# Nanobody substitutions against a Phage-Barnase-EndoU-ColicinE5/D-RelE like nuclease 3 domain-containing protein

The target is a Phage-Barnase-EndoU-ColicinE5/D-RelE like nuclease 3 domain-containing protein, or possibly one domain of it.

Target sequence: MLMRPKRIISHEFESIFNGNIILDYDIEQKLNNKHKVYKEDLLDVISDPYLIVMRATQKSPINTSRITSSGIVYEILCESESNRVMFVVGRLFKDGNLFIITAYWANNSLAAFYYQESEALRNE

Starting nanobody, numbered sequentially rather than by an antibody scheme: QVQLVESGGGLVQAGGSLRLSCAASGRTSDILSMGWFRQAQGKEREFVATIRVSSGYPYYTNSVKGRFTISRDDATNTVYLQMNSLKPEDTAIYYCAARAEVLDLELFQIILALYWGQGTQVTVSS

Computed backbone of the complex, before any changes:
């Protein structure tokens, strides 16, 4: 296992997120073509009450200074309506909008992590 | 813009049933999902149930599974929440929510925008 420590901060995310998801056309095309993730799949980011949210590491390729106005990059795991786990990377701005950077279907290891961590939330 | 109007709230004894309705109007052809959230006094708003328009697939928070059923009528853009075996813990303001696609042609973006109703009170007495 030797993964980096993961700090789950779903409450911080939820206190800012207004529910609006922004998807650039070129990002949508990449998600559709390369990852088979469609805009309807992104609906689960707000519907899953047990989503697991972590702050992205500073080595993320999306952590460039080109985006100037202070969005925070989050890594999000959520369960889709089809019982698949989706991994979403998005930049959350202070106005509460979430700009999608990438998304893809989790492999077995990442899906297991989602269910392991979300089980604690489900039992609260 | 999408407008949502809830109805069906009220006072009911524990173990009873209520059916909530939410009618959508405005730009309803762009709606991708509809659902219900609730907020008990002194608590944050929480997810209850959602239904995807394209598939009719429902999703529920664990505390209501087996007791609540979400459904919708395509012809009227109305979503329903049938609430059975109600408990005092279900007491809350219930909000309808809809997510709709909005295209921003100047920025070349798709916005999955979230719209809210005004809420309807459900009170479950012990």
């Amino acid at each position: 296992m030797l993964m980096r420590p993961k700090r789950i901060i779903s409450h911080e995310f939820e206190s800012i997120f207004n529910g609006n998801i922004i998807l650039d056309y070129d990002i949508e095309q990449k998600l559709n073509n390369k990852h088979k993730v469609y805009k309807e799949d992104l609906l689960d980011v707000i519907s899953d009450p047990y989503l697991i949210v972590m702050r992205a590491t500073q080595k993320s390729p999306i952590n460039t200074s080109r985006i100037t106005s202070s969005g925070i990059v989050y890594e999000i795991l959520c369960e889709s309506e089809s019982n698949r786990v989706m991994f979403v990377v998005g930049r959350l701005f202070k106005d509460g909008n979430l700009f999608i950077i990438t998304a893809y279907w989790a492999n077995n290891s990442l899906a297991a992590f989602y269910y392991q961590e979300s089980e604690a939330l489900r039992n609260e | 813009q999408v407008q949502l109007v809830e109805s069906g709230g009220g006072l009911v004894q524990a173990g009873g049933s209520l059916r909530l309705s939410c009618a959508a109007s405005g730009r309803t052809s762009d709606i991708l999902s509809m659902g219900w959230f609730r907020q008990a006094q002194g608590k944050e708003r929480e997810f209850v149930a959602t239904i995807r328009v394209s598939s009719g697939y429902p999703y529920y928070t664990n505390s209501v599974k087996g007791r609540f059923t979400i459904s919708r009528d395509d012809a009227t853009n109305t979503v329903y929440l049938q609430m059975n075996s109600l408990k005092p813990e279900d007491t809350a303001i219930y909000y309808c929510a809809a997510r709709a696609e909005v295209l921003d042609l100047e920025l070349f973006q798709i916005i999955l925008a979230l719209y809210w109703g005004q809420g309807t009170q459900v009170t479950v007495s012990s």

All structures and effects on binding described here come from computation, not from measurement.

## L105P and F108R

With L105P and F108R in CDR3, predicted binding is improved, and this variant becomes the running best. Arginine 108 preserves the phenylalanine's packing and backbone hydrogen bond with target Y25, and adds a salt bridge to target D26. Position 105 only grazes Y25 either way. The new charge pair may outweigh a lost hydrogen bond from binder Y59 to target E79, though the proline could also contribute.

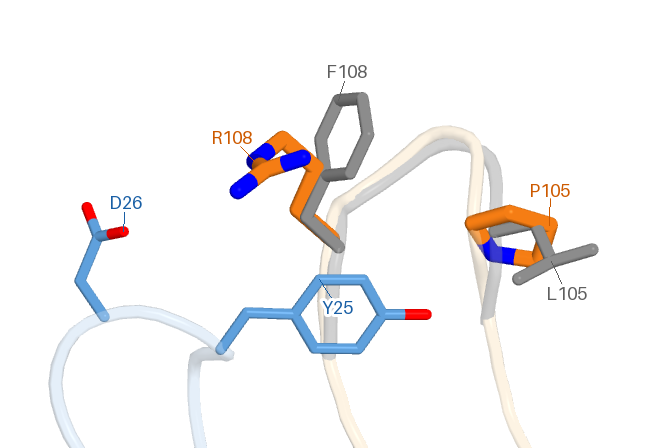
F108R and L105P near target Y25 and D26, with old side chains gray, new ones orange and target residues blue. Each close-up shows one of several predicted models, with close polar atoms joined by dashes; the discussion ignores those that don't recur across predictions.

## R99V

R99V, in CDR3, ranks better and is carried forward. Valine gives up the arginine's hydrogen bond to the backbone of target G19 but still rests against target L43. A compact nonpolar side chain probably suits this hydrophobic helix face better than a long, charged one.

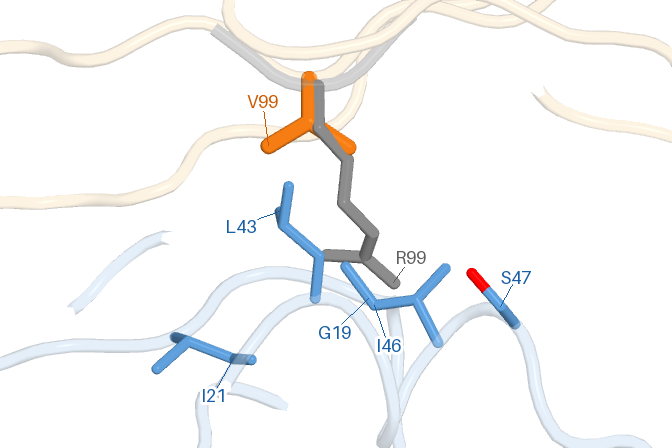
R99V with target G19, I21, L43, I46 and S47.

## T50G and Y59A

The CDR2 pair T50G and Y59A leaves predicted binding essentially unchanged, so the running best stays. Binder T50 brushes target S47 and binder Y59 lies against it, whereas neither replacement holds a lasting contact. Both side chains appear dispensable in this background.

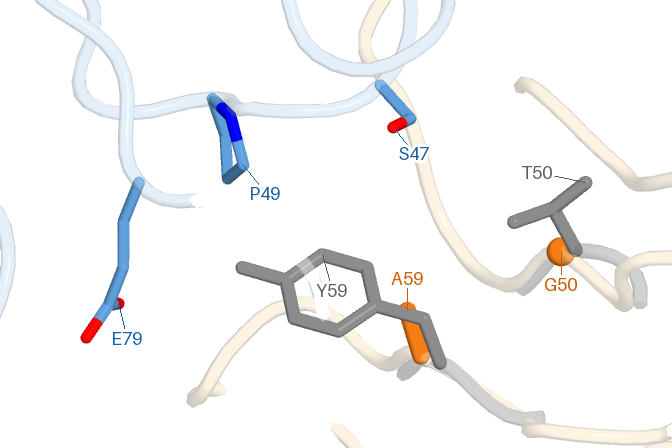
Y59A and T50G beside target S47, P49 and E79.

## R52N and E101A

Combining R52N in CDR2 with E101A in CDR3 is predicted to diminish binding, and the pair is dropped. Asparagine loses the arginine's salt bridges to target D44 and E81, its hydrogen bond to the E40 backbone and its contact with L43. Alanine loses the salt bridge to target K39. Either loss of charge pairing could be responsible.

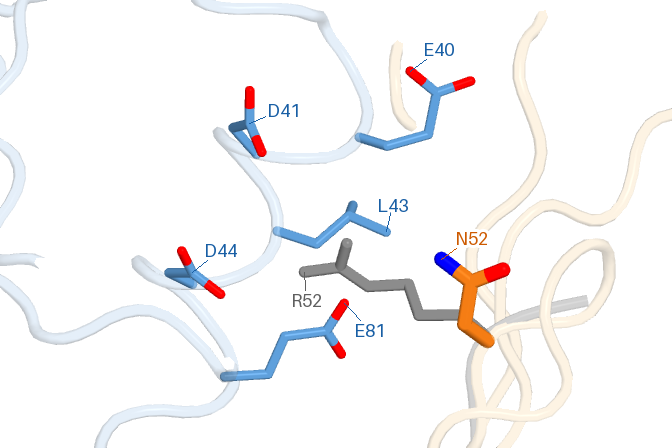
R52N facing target E40, D41, L43, D44 and E81.

## P58T and A113K

With P58T in CDR2 and A113K in CDR3, the modelled interface improves, giving a new running best. Position 58 has no persistent target contact before or after, and position 113 only skims target N20, so direct contacts do not explain the gain.

Elsewhere, binder E44, Y59 and T61 gain hydrogen bonds to target H11, E79 and Y50 respectively, while binder Y57 loses one to the target's E81 backbone. The nanobody may be seated a little differently.

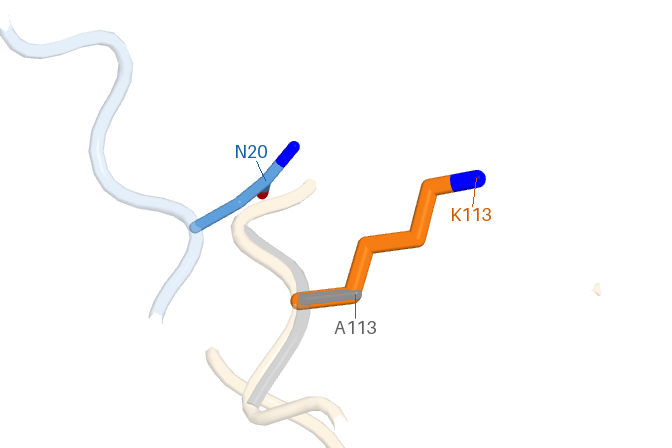
A113K next to target N20.

## Y59R and L114S

Y59R in CDR2 with L114S in CDR3 is predicted to be tolerated, without displacing the running best. Arginine trades the tyrosine's contacts with target S47 and E79 for a salt bridge to D44, packing against D48 and P49, and hydrogen bonds to the E79 and S80 backbone. Serine keeps the leucine's contacts with target G19 and N20 and adds a hydrogen bond to the G19 backbone. The extra polar contacts may merely repay the cost of shedding water.

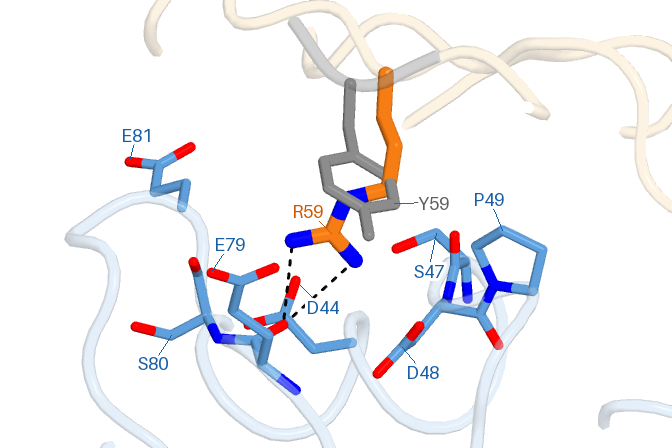
Y59R among target D44, S47, D48, P49, E79, S80 and E81.

## L32F

L32F, in CDR1, ranks worse and is not kept. Leucine sits at the fringe of target E40 and L43, while phenylalanine presses against K39 and E40. Meanwhile binder Y59 and T61 lose their hydrogen bonds to target E79 and Y50, and binder N62 stops packing against Y50. The larger ring plausibly shifts the nanobody, gaining local contact at the expense of others.

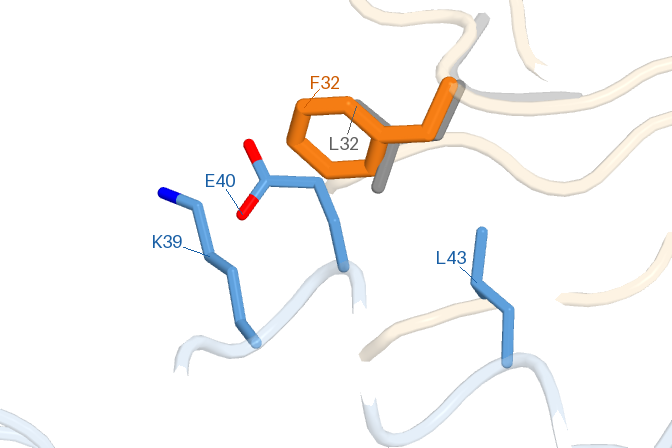
L32F alongside target K39, E40 and L43.

## L107R and Q109R

Predicted binding is about the same with L107R and Q109R in CDR3, and the running best stands. Neither residue at 107 engages the target consistently. Position 109 stays against target I22 and exchanges its hydrogen bond to D24 for a salt bridge. Any benefit may be offset by lost contacts from binder E44 and I110 to target H11 and E28 respectively.

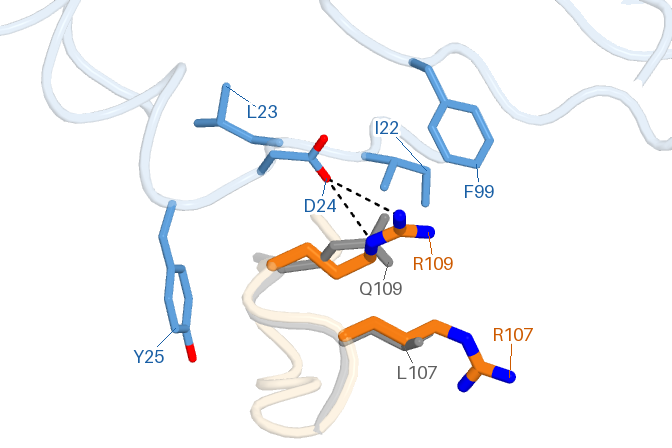
Q109R and L107R with target I22, L23, D24, Y25 and F99.

## Y57K and L114T

When Y57K in CDR2 accompanies L114T in CDR3, predicted binding is reduced, and neither is retained. Local contacts do not account for this: lysine still lies against target E81 and threonine against target G19, and each adds a hydrogen bond to its partner's backbone. The cost may arise elsewhere, since binder R52 and Y59 lose hydrogen bonds to target E40 and E79, and binder N62 loses its packing with target Y50.

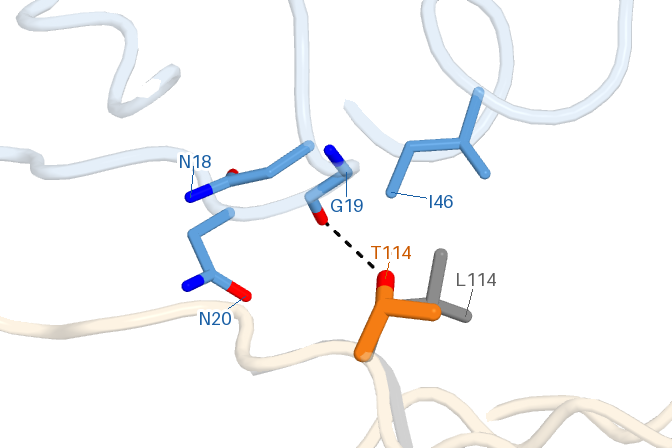
L114T near target N18, G19, N20 and I46.

## R52K and E101L

The variant carrying R52K and E101L ranks about level with the running best, which stays in place. Lysine reproduces the arginine's salt bridges to target D44 and E81 and its hydrogen bond to the E40 backbone. Leucine forfeits the salt bridge to target K39 but still leans on that residue. Set beside R52N with E101A, this suggests that what counts is positive charge at 52, packing at 101, or both.

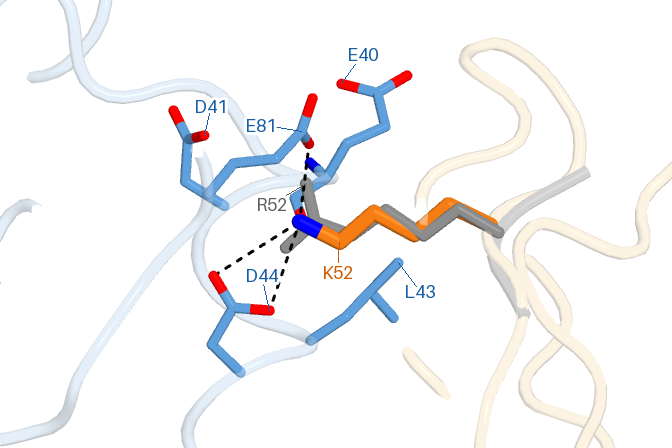
R52K facing target E40, D41, L43, D44 and E81.

## R52N and I110K

With R52N and the CDR3 substitution I110K, the modelled interface deteriorates sharply, and the variant is discarded. Asparagine again loses the salt bridges to target D44 and E81. Isoleucine 110 pairs its backbone with target L23, in a strand, and nestles against Y25 and E28; lysine keeps none of this. Hydrogen bonds from the framework to target Y50 also disappear. Disrupting both loops at once may explain the size of the drop.

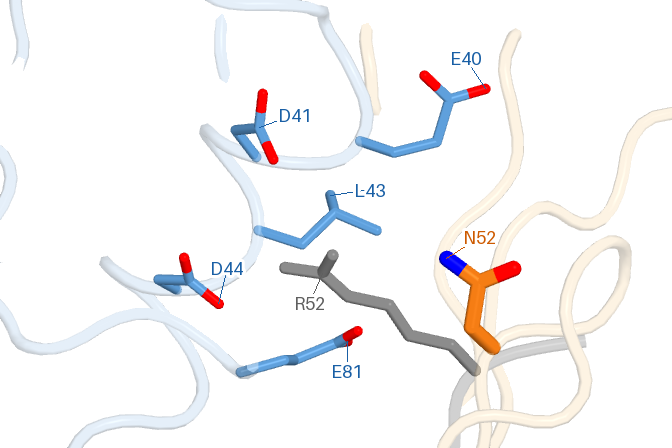
R52N with target E40, D41, L43, D44 and E81.

## Q109K and L112E

Q109K with L112E, both in CDR3, is predicted to be severely damaging and is left behind. Lysine forms a salt bridge to target D24 but loses the glutamine's packing against I22 and D24, and binder R108 lets go of target Y25. Glutamate 112 retains the leucine's backbone hydrogen bond and packing with target I21, yet places a charge against that nonpolar side chain. This is a likely penalty, although the variant does not isolate it.

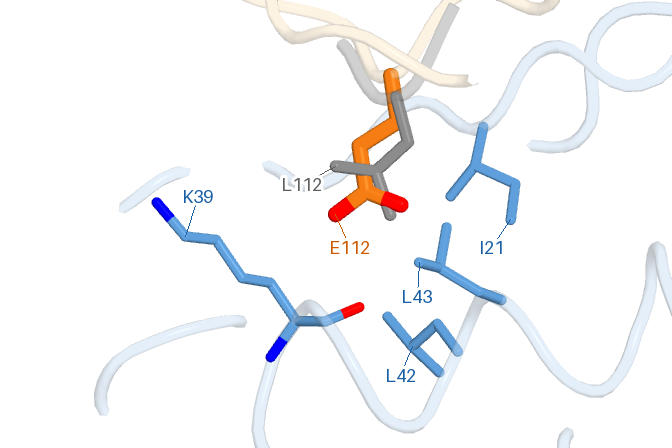
L112E among target I21, K39, L42 and L43.

## P105A and L112V

P105A and L112V together rank far worse, so the running best is unaltered. Alanine, like proline, scarcely reaches target Y25. Valine keeps the backbone hydrogen bond with target I21 but no longer packs against it, and contacts with target H11, S47 and Y50 are lost elsewhere. Position 112 may need leucine's reach as well as its hydrophobicity, though removing the proline could also loosen CDR3.

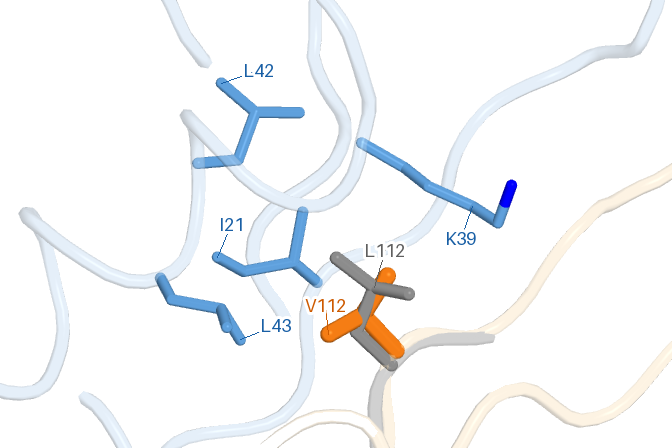
L112V among target I21, K39, L42 and L43.

## S33Y and V99M

Introducing S33Y in CDR1 and V99M in CDR3 reduces predicted binding, and both are set aside. Serine only brushes target L43, whereas tyrosine lies against L43 and I46, the same residues that valine or methionine at 99 contacts. Two enlarged side chains may crowd this patch, consistent with binder E44, T50 and Y59 losing contacts with target H11, S47 and E79.

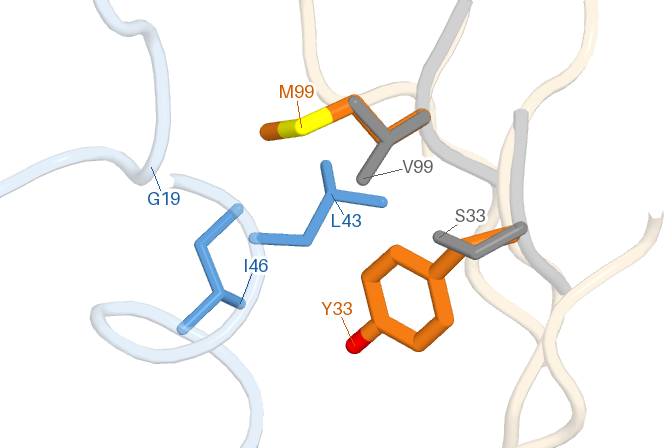
V99M and S33Y beside target G19, L43 and I46.

## L103M and Q109L

The CDR3 pair L103M and Q109L is predicted to be roughly neutral and is not adopted. Methionine makes fuller contact with target Y25 than leucine does. Leucine 109 loses the hydrogen bond to target D24 but preserves packing against I22 and D24, suggesting that this bond is not essential. Binder R108 gains a salt bridge to target D26, while binder E44 loses its hydrogen bond to target H11.

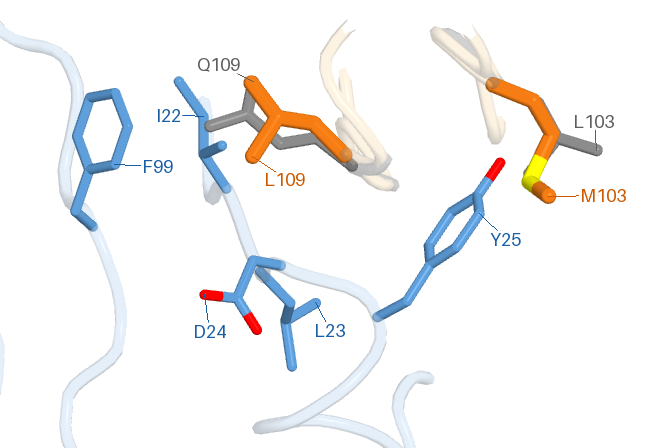
Q109L and L103M with target I22, L23, D24, Y25 and F99.

## The final design and what the target wants

The overall best carries P58T, R99V, L105P, F108R and A113K. It ranks far better than the starting nanobody, and its interface is predicted with confidence.

Final sequence: QVQLVESGGGLVQAGGSLRLSCAASGRTSDILSMGWFRQAQGKEREFVATIRVSSGYTYYTNSVKGRFTISRDDATNTVYLQMNSLKPEDTAIYYCAAVAEVLDPELRQIILKLYWGQGTQVTVSS

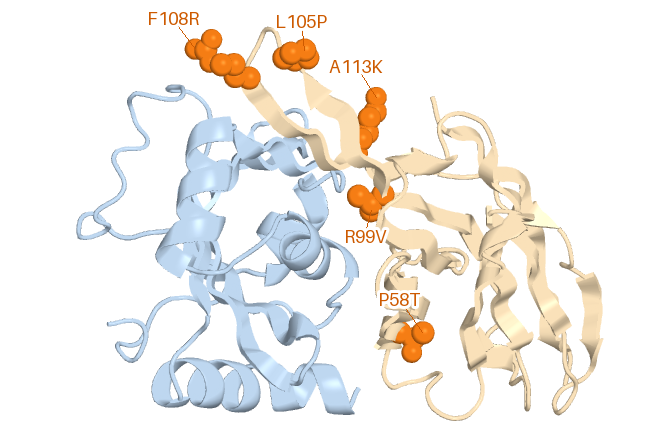
The whole final complex, with the target pale blue, the binder pale orange and side chains that differ from the start as orange spheres.

The predictions favor a CDR3 that runs along the target's strand, with binder positions 108, 110 and 112 making backbone hydrogen bonds to target Y25, L23 and I21. Isoleucine at 110 and leucine at 112 look the safest choices: every large drop involves replacing one of them, though always alongside another substitution. Arginine suits binder position 108 in company with P105, but its salt bridge to target D26 comes and goes and is absent from the final model. Binder position 109 accepts glutamine, arginine or leucine, all of which stay against target I22.

On the target's helix, the models favor arginine or lysine at binder position 52, bridging target D44 and nearby E81, and a compact valine at binder position 99 against target L43 and I46. Binder position 101 appears to accept glutamate or leucine against target K39. Framework contacts with target S47, P49 and Y50 extend the interface, while binder position 59 is permissive.

The changes to avoid, on these predictions, are asparagine at binder position 52, charge at 110 or 112, a shorter side chain at 112, and extra bulk around 32, 33 and 99. Added hydrogen bonds or salt bridges do not reliably improve predicted binding, so each is best judged by what happens across the whole interface.